The starting design was an antibody Fv that found no well-defined position on its target, a RelE/ParE family toxin of a type II toxin-antitoxin system from Sphingomonadales. All structures and binding outcomes here were predicted from models of the complex, not measured.

Target sequence: MLGLRWEADALLQFELLIQFVRDRDERAAEALARRIGDGAERIRHFPESGRPGRVDGTRELIVHPNYLVVYQIVPESIDIIRLLHSRQRYP

Starting design: VH: DVQLVESGGGLVQPGGSRKLSCSASGFTKGFVSGHWVRQAPEKGLEWVAYIIRGLPFPYYADTVKGRFTISRDDPKNTLFLQMTSLRSEDTAMYYCVRVVPLKGGYRNPFWGQGTTLTVSS VL: DIVMTQATSSVPVTPGESVSISCRSSKSVIFDNGIQYLYWFLQRPGQSPQLLIYRASNRKSGVPDRFSGSGSGTAFTLTISRLEAEDVGVYYCMQGYVLPFTFGAGTKLELK

Predicted starting complex, target first:
């Protein structure tokens, strides 16, 4: 089973989101973090469950009604490269 | 005034155990992301472990995985590093680092003063 | 892990001169949005490291403008113009692109 890694930009996006929520409601922040984290952990168990991403070589998985992760399967790991709000444009 | 103070270092025999502590004071939000970084006497800096409030699992360097456990006590604003099966290669100054995410990246890491661990028979 | 290489371990310096310190990464540390997760720290004798430059070229607030960072992708340079005696110490580059974050071995600046 490949390791799951959060690239720095995706990790930063996650941390900033949780910090924003925590400033308003600590319990909601913990719940959101758990839900996103657990959703991302499912990628470790089911790497191909995400749909093909908008960028070649990537996949997307909805981890929360309002959030998705963009990830890439590489030889030694599964790398989460973005955390996006569902309305956020990318690439 | 903001402050990070590490403690718990000292002399330990190979195979021994030690728990490092880091107390944070003066920070409005306590620890956000807590990191342990070590520096061996004649070597460079190494990220050892890290923990974010809310993430289900911490990160560890391969050199310490299975031997070290990072944890936090948020009410006490304290970060811990439980170390077991210590080796001479673990001899280092251990720094607690508070990392706060900012738009555009991490710009203001705050380092403690360090606590020295010596693993020697 | 991304390996950070500072080929020069020590540079003797004289106040007033300009000095450049090089750093190379084993993989590109640039993200798709153009951000380069490359950082420079100074560790003065007896002190913990302090951040000088973040994202390759941005000075942390309070850092004198004689410090500048440049480079891209895998090759980076810290330049100190009109060096002052207080600038001696060990300079480290670090990648913050993927965990674990990794440091170069350091380049020591010391007075001649």
């Amino acid at each position: 089973m490949l390791g799951l890694r959060w690239e720095a930009d995706a990790l930063l996006q996650f941390e900033l989101l949780i910090q924003f929520v925590r400033d308003r409601d600590e319990r909601a922040a913990e719940a959101l973090a758990r839900r996103i984290g657990d959703g991302a952990e499912r990628i470790r168990h089911f790497p191909e469950s995400g749909r093909p991403g908008r960028v070649d070589g990537t996949r997307e998985l909805i981890v929360h009604p309002n959030y998705l992760v963009v990830y890439q399967i590489v030889p030694e790991s599964i790398d989460i490269i973005r955390l996006l709000h569902s309305r956020q444009r990318y690439p | 005034d903001v402050q990070l103070v590490e403690s718990g270092g000292g002399l330990v025999q190979p195979g021994g155990s030690r728990k490092l502590s880091c107390s944070a004071s003066g920070f409005t939000k306590g620890f956000v992301s807590g990191h342990w970084v070590r520096q061996a006497p004649e070597k460079g800096l190494e990220w050892v472990a890290y923990i974010i409030r809310g993430l289900p699992f911490p990160y560890y360097a391969d050199t310490v995985k299975g031997r070290f456990t990072i944890s936090r006590d948020d009410p006490k604003n304290t970060l811990f590093l439980q170390m077991t099966s210590l080796r001479s290669e673990d001899t280092a100054m251990y720094y607690c680092v508070r990392v706060v995410p900012l738009k555009g990246g991490y710009r203001n890491p705050f380092w403690g003063q360090g606590t020295t661990l010596t693993v020697s028979s | 892990d991304i390996v950070m290489t500072q080929a020069t371990s020590s540079v003797p310096v004289t106040p007033g001169e300009s000095v450049s310190i090089s750093c190379r990464s084993s993989k590109s540390v640039i993200f798709d949005n153009g951000i380069q997760y490359l950082y420079w720290f100074l560790q003065r004798p007896g002190q913990s490291p302090q951040l000088l430059i973040y994202r390759a070229s941005n000075r942390k607030s309070g850092v004198p403008d004689r410090f500048s960072g440049s480079g891209s992708g895998t090759a980076f340079t810290l330049t100190i113009s009109r060096l002052e005696a207080e600038d001696v110490g060990v300079y480290y580059c670090m990648q913050g692109y993927v965990l674990p974050f990794t440091f170069g071995a350091g380049t020591k600046l010391e007075l001649k």

Residues are numbered sequentially along each chain. Each variant was built on and compared with the best design so far, called the reference.

The first variant, heavy-chain K29N/P56E with light-chain F31W, ranked worse than the start. The edits lay in CDR-H1, CDR-H2 and CDR-L1, but neither design had a reliable placement, so contacts could not explain the decline.

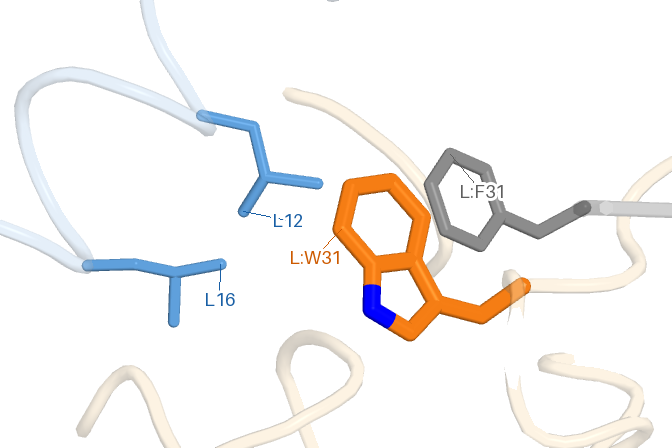
Light-chain F31W near target L12 and L16, with the old binder laid onto the new pose and, as in all close-ups, the old side chain gray, the new orange and target residues blue. In every panel, a dashed line is a polar contact in that particular model; the text goes by what most predictions agree on, which may be fewer bonds.

Heavy-chain L102W left predicted binding essentially unchanged. Even with a large aromatic in CDR-H3, the Fv remained unsettled, and the start stayed the reference.

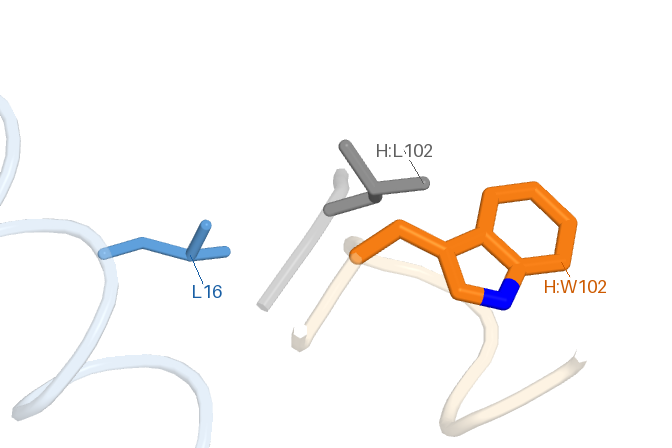
Heavy-chain L102W with target L16.

Heavy-chain G105S with light-chain Y37W/V98I gave a better predicted binder, which became the reference. A defined pose now appeared. Light-chain W37 in CDR-L1 lay against target A8 on a helix, whose small side chain plausibly left room for an indole. Light-chain I98 in CDR-L3 rested on target R5, E7 and D79, where two strands and a loop meet. Heavy-chain S105 only grazed target D9 and L12. The light-chain contacts looked more substantial, but no edit was tested alone.

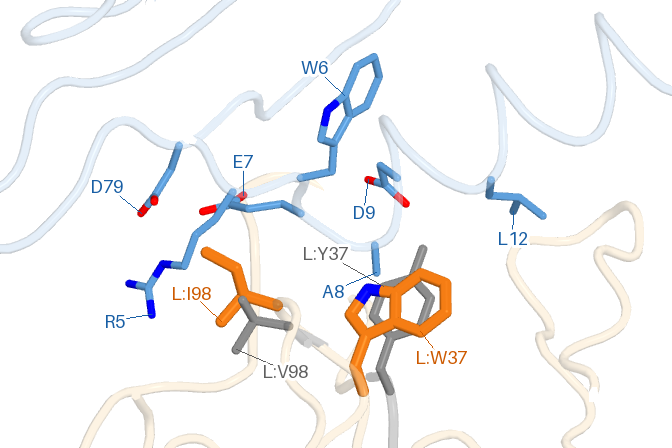
Light-chain V98I and Y37W with target R5, W6, E7, A8, D9, L12 and D79.

Predicted binding was weaker with heavy-chain I52S/F57A and light-chain D32S, and the pose became uncertain. In CDR-H2, I52 had covered target L11 and F14, and F57 had leaned on target E41. Light-chain D32 had formed a salt bridge with target R82. The smaller replacements gave up both nonpolar surface and a complementary charge, and either loss could have mattered.

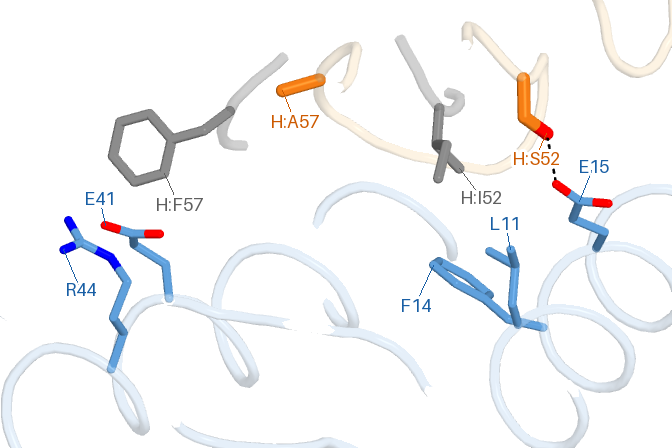
Heavy-chain I52S and F57A with target L11, F14, E15, E41 and R44.

Heavy-chain G54E/S105L with light-chain W37Y ranked far worse and had no dependable pose. Heavy-chain G54 had sat lightly against target F14, A33, R34 and G37, where a glutamate may not have fitted. The variant also enlarged heavy-chain residue 105 beside target L12 and removed the indole from target A8, so the cause remained ambiguous.

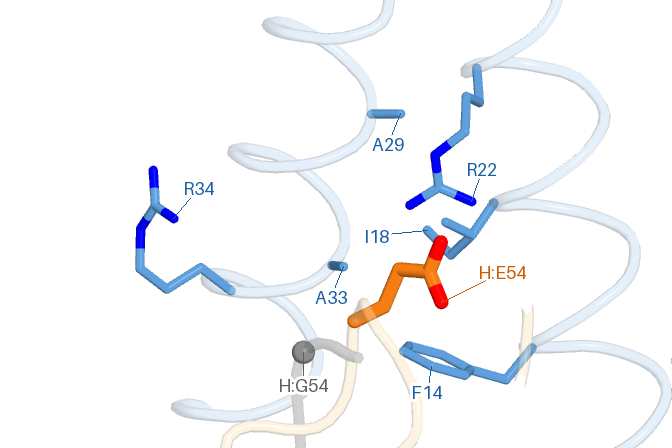
Heavy-chain G54E with target F14, I18, R22, A29, A33 and R34, the variant laid onto the earlier design's pose.

Combining heavy-chain V32Y/L102W with light-chain I98P produced a much poorer predicted binder, again without a settled placement. Heavy-chain V32 had contacted target E15, while L102 had skimmed target L12 and L16. Aromatics might have crowded that helix, and proline could have reshaped CDR-L3 where the isoleucine had met target R5, E7 and D79.

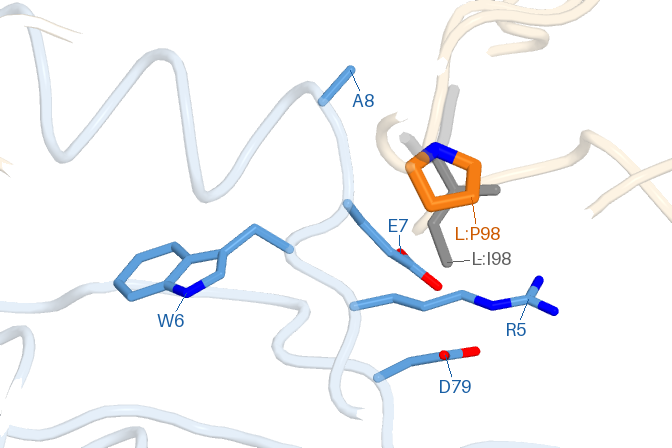
Light-chain I98P with target R5, W6, E7, A8 and D79.

With heavy-chain R53K/P101Y and light-chain Y97N, predicted binding was sharply reduced and the pose dissolved. Heavy-chain R53 had paired with target E30, though close to the like charge of target R22, and heavy-chain P101 had rested on target E15 and L16. Light-chain Y97 had lain against target E7 and hydrogen-bonded to it, while also making a backbone-to-backbone hydrogen bond with target A8. Lysine kept the charge, but losing either ring may have disturbed the fit.

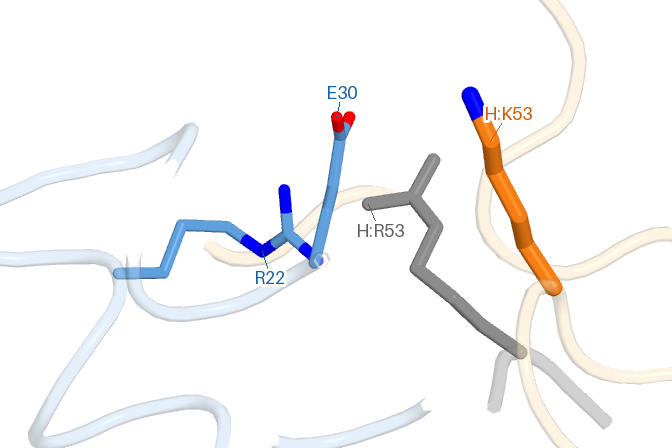
Heavy-chain R53K with target R22 and E30.

Heavy-chain L102I/S105V with light-chain F31N ranked about level with the reference and was not kept. Both new heavy-chain residues stayed in glancing contact with target L12. Light-chain F31 had lain on target R82, whereas the asparagine only brushed target D9. Elsewhere, heavy-chain R53 lost its salt bridge to target E30, and light-chain D32 approached the like-charged target D9, while light-chain K27 escaped a similar encounter with target R5. These changes may have been minor or have offset one another.

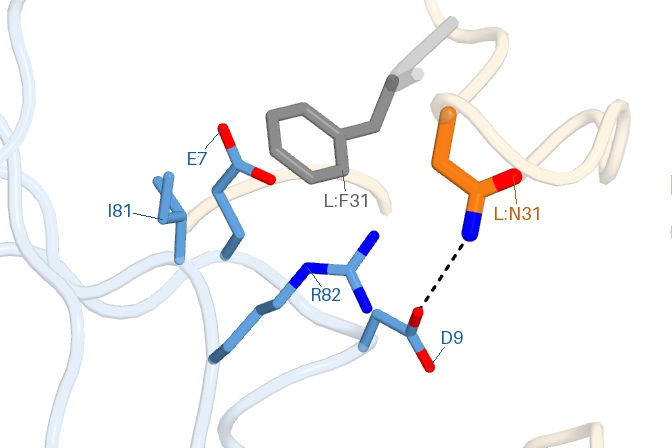
Light-chain F31N with target E7, D9, I81 and R82.

The variant carrying heavy-chain S33T/P56I and light-chain N33Q was a poorer predicted binder with no clear pose. Heavy-chain S33 had hydrogen-bonded to target E15, and light-chain N33 to target D9. Heavy-chain P56 had fitted against the target helix at G37 and E41. Even conservative edits can misalign short hydrogen bonds, although losing the proline was an equally plausible cause.

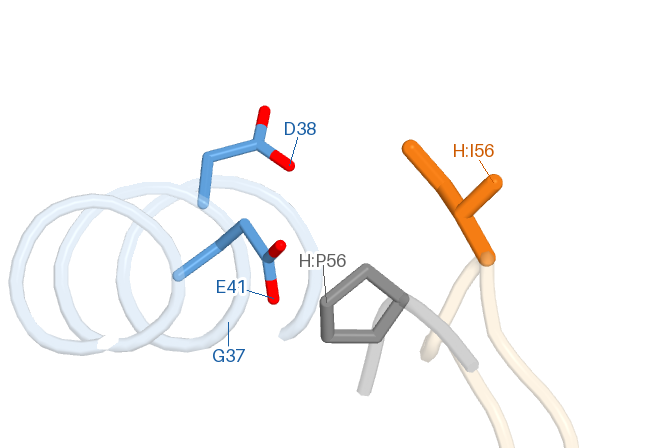
Heavy-chain P56I with target G37, D38 and E41, the variant laid onto the earlier design's pose.

Heavy-chain P101I alone weakened predicted binding. The proline had sat against target E15 and L16, and with isoleucine the Fv could no longer be placed reliably. Both residues are nonpolar, which suggested that proline's compact shape or its restraint of CDR-H3 was what counted.

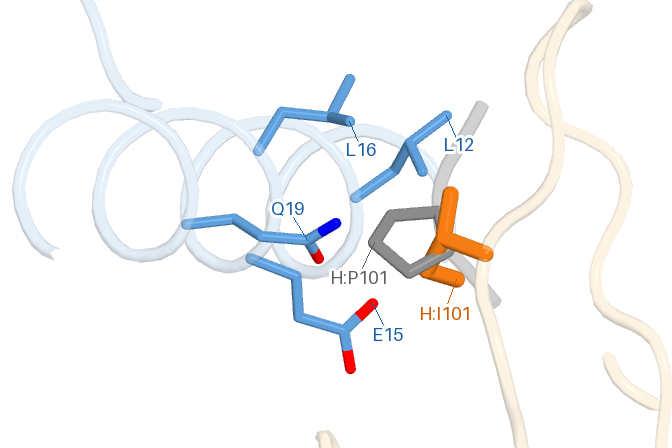
Heavy-chain P101I with target L12, E15, L16 and Q19.

Heavy-chain R53K with light-chain Y97E/L99Y ranked worse, and its placement was uncertain. Light-chain L99 had made a hydrophobic contact with target L11. At light-chain position 97, glutamate replaced the ring that had lain on target E7, potentially setting acid against acid. The lysine's effect beside target R22 and E30 again could not be separated out.

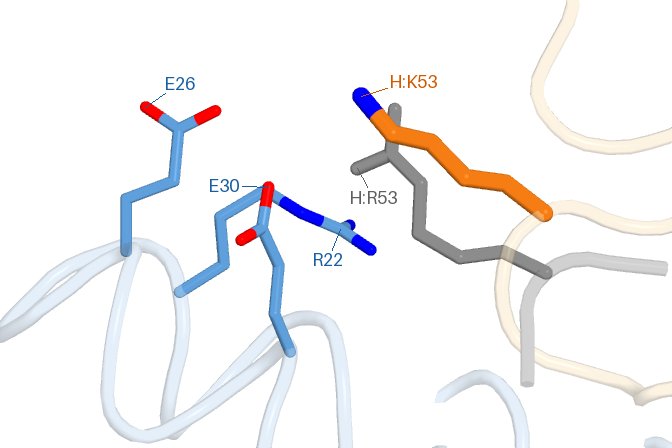
Heavy-chain R53K with target R22, E26 and E30.

Heavy-chain V32K/Y106V with light-chain Y97F improved predicted binding and became the reference. In CDR-H1, the valine's contact with target E15 gave way to a longer lysine that lay along target Q19 and hydrogen-bonded to it. Heavy-chain V106 grazed target L12, as the tyrosine had. Light-chain F97 lost the side-chain hydrogen bond to target E7 but kept the packing and the backbone bond to target A8, so the hydroxyl appeared dispensable. The lysine was a plausible but unproven source of the gain.

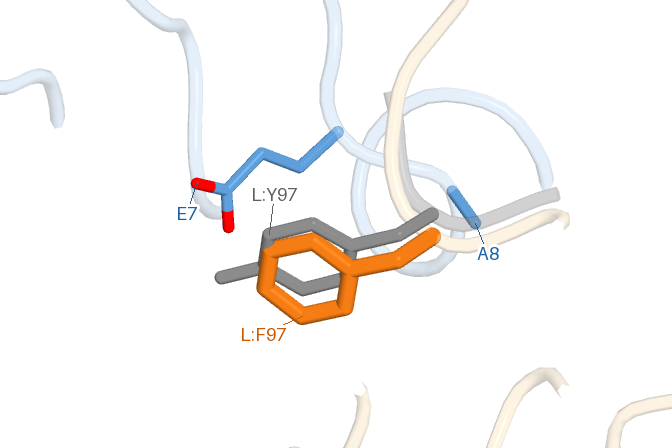
Light-chain Y97F with target E7 and A8.

The single edit heavy-chain S105I made predicted binding much weaker and left no defined pose. The serine's faint contact with target L12 did little to explain this. Since valine had been tolerated in an earlier combination, whereas leucine had accompanied a large drop, the position may have had a size limit.

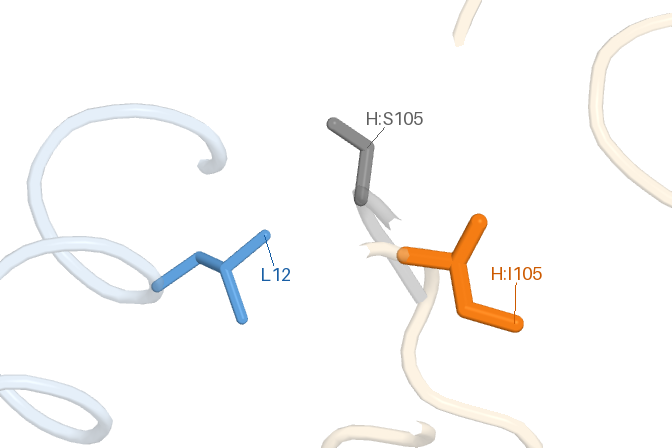
Heavy-chain S105I with target L12.

Heavy-chain R53Y gave stronger predicted binding and was carried forward. The arginine had formed salt bridges with target E26 and E30 but pressed against the positive target R22. Tyrosine instead nestled against target I18, E30 and A33 and hydrogen-bonded to the backbone of E30. Heavy-chain K32 took over the pairing with target E26, while heavy-chain I52 left target L11. A neutral ring apparently suited this partly hydrophobic patch between helices, relieving repulsion while the lysine served the nearby acid.

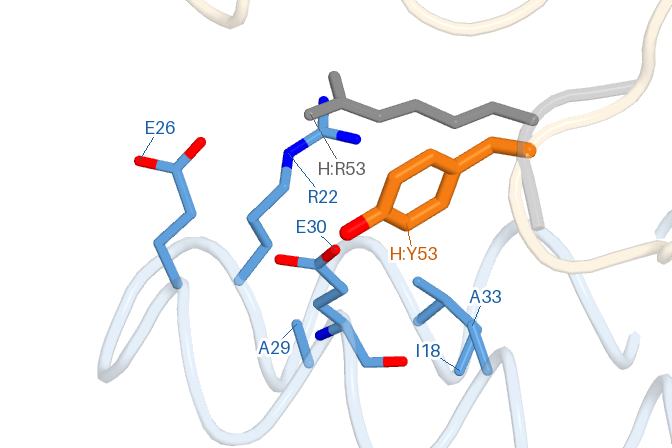
Heavy-chain R53Y with target I18, R22, E26, A29, E30 and A33.

On this reference, heavy-chain P101I ranked far worse. Isoleucine kept the contact with target E15 and added target L12, while heavy-chain I52 and light-chain L99 reached target L11. However, heavy-chain K32 lost target R22 and its salt bridge to E26, and heavy-chain P56 left target E41. The edit seemed to shift the Fv, gaining hydrophobic contact at the expense of more valuable interactions.

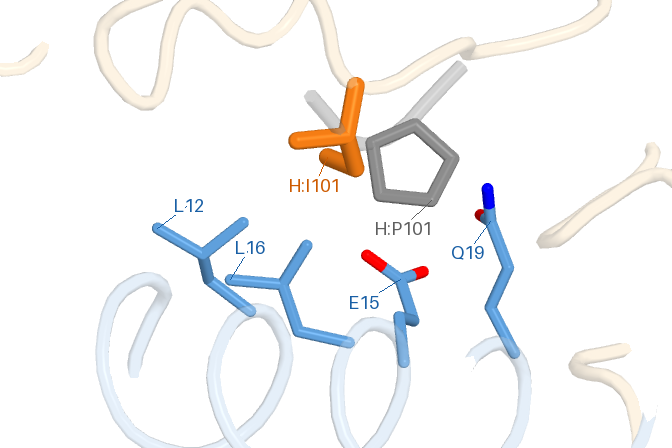
Heavy-chain P101I with target L12, E15, L16 and Q19.

Heavy-chain P101I/G104N with light-chain K60Y was a much poorer predicted binder. Heavy-chain position 104 and light-chain position 60 made no consistent target contact before or after. Heavy-chain I101 spread over target L12, E15 and L16, but heavy-chain K32 again lost target R22 and E26, and heavy-chain Y53 left target A33. The resemblance to the single edit pointed to the missing proline.

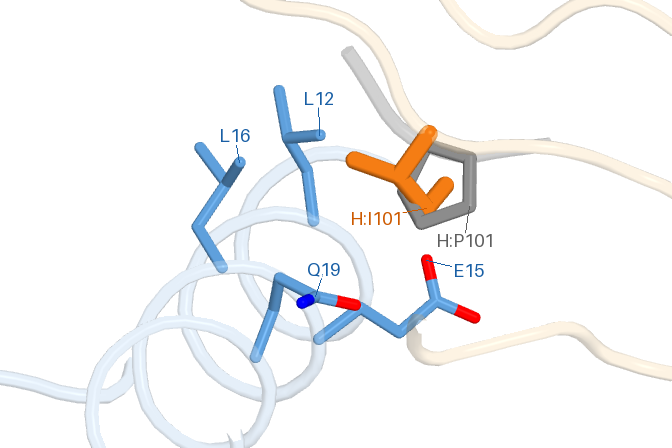
Heavy-chain P101I with target L12, E15, L16 and Q19.

The best design overall therefore carried heavy-chain V32K/R53Y/G105S/Y106V and light-chain Y37W/Y97F/V98I. It ranked far better than the start, with moderate confidence in its predicted interface.

Final design: VH: DVQLVESGGGLVQPGGSRKLSCSASGFTKGFKSGHWVRQAPEKGLEWVAYIIYGLPFPYYADTVKGRFTISRDDPKNTLFLQMTSLRSEDTAMYYCVRVVPLKGSVRNPFWGQGTTLTVSS VL: DIVMTQATSSVPVTPGESVSISCRSSKSVIFDNGIQWLYWFLQRPGQSPQLLIYRASNRKSGVPDRFSGSGSGTAFTLTISRLEAEDVGVYYCMQGFILPFTFGAGTKLELK

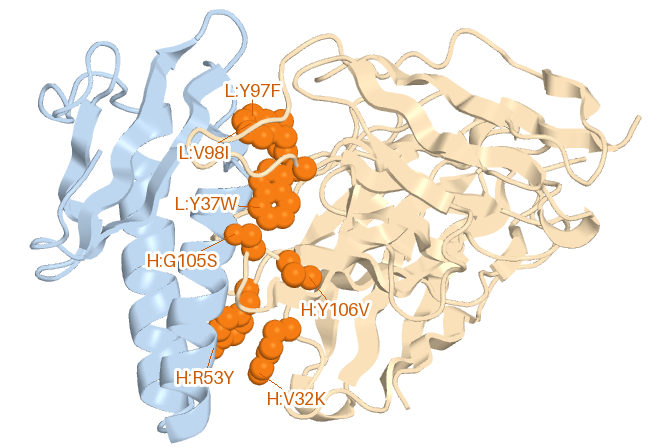
The whole final complex, with the target pale blue, the binder pale orange and side chains that differ from the start as orange spheres.

Against the target's helices, the predictions favored a heavy chain with tyrosine at 53 on target I18, E30 and A33, and proline at 101 on target E15, the two preferences best supported by single edits. Around them, heavy-chain K32 and R107 supplied positive charges for target E26 and E15, respectively. Nonpolar heavy-chain L55 covered target W6 and F14, with P56 and F57 meeting target E41.

On the light chain, the favored design placed tryptophan at 37 on target A8 and D9, an aromatic at 97 on target E7, and isoleucine at 98 on target R5, E7 and D79, with F31 and the acidic D32 at target R82. These preferences were less certain because the edits came in groups. The predictions argued against replacing heavy-chain P101, putting isoleucine or perhaps leucine at heavy-chain 105, or keeping arginine at heavy-chain 53 beside target R22. Extra hydrophobic contact was not favored when it displaced the rest of the interface.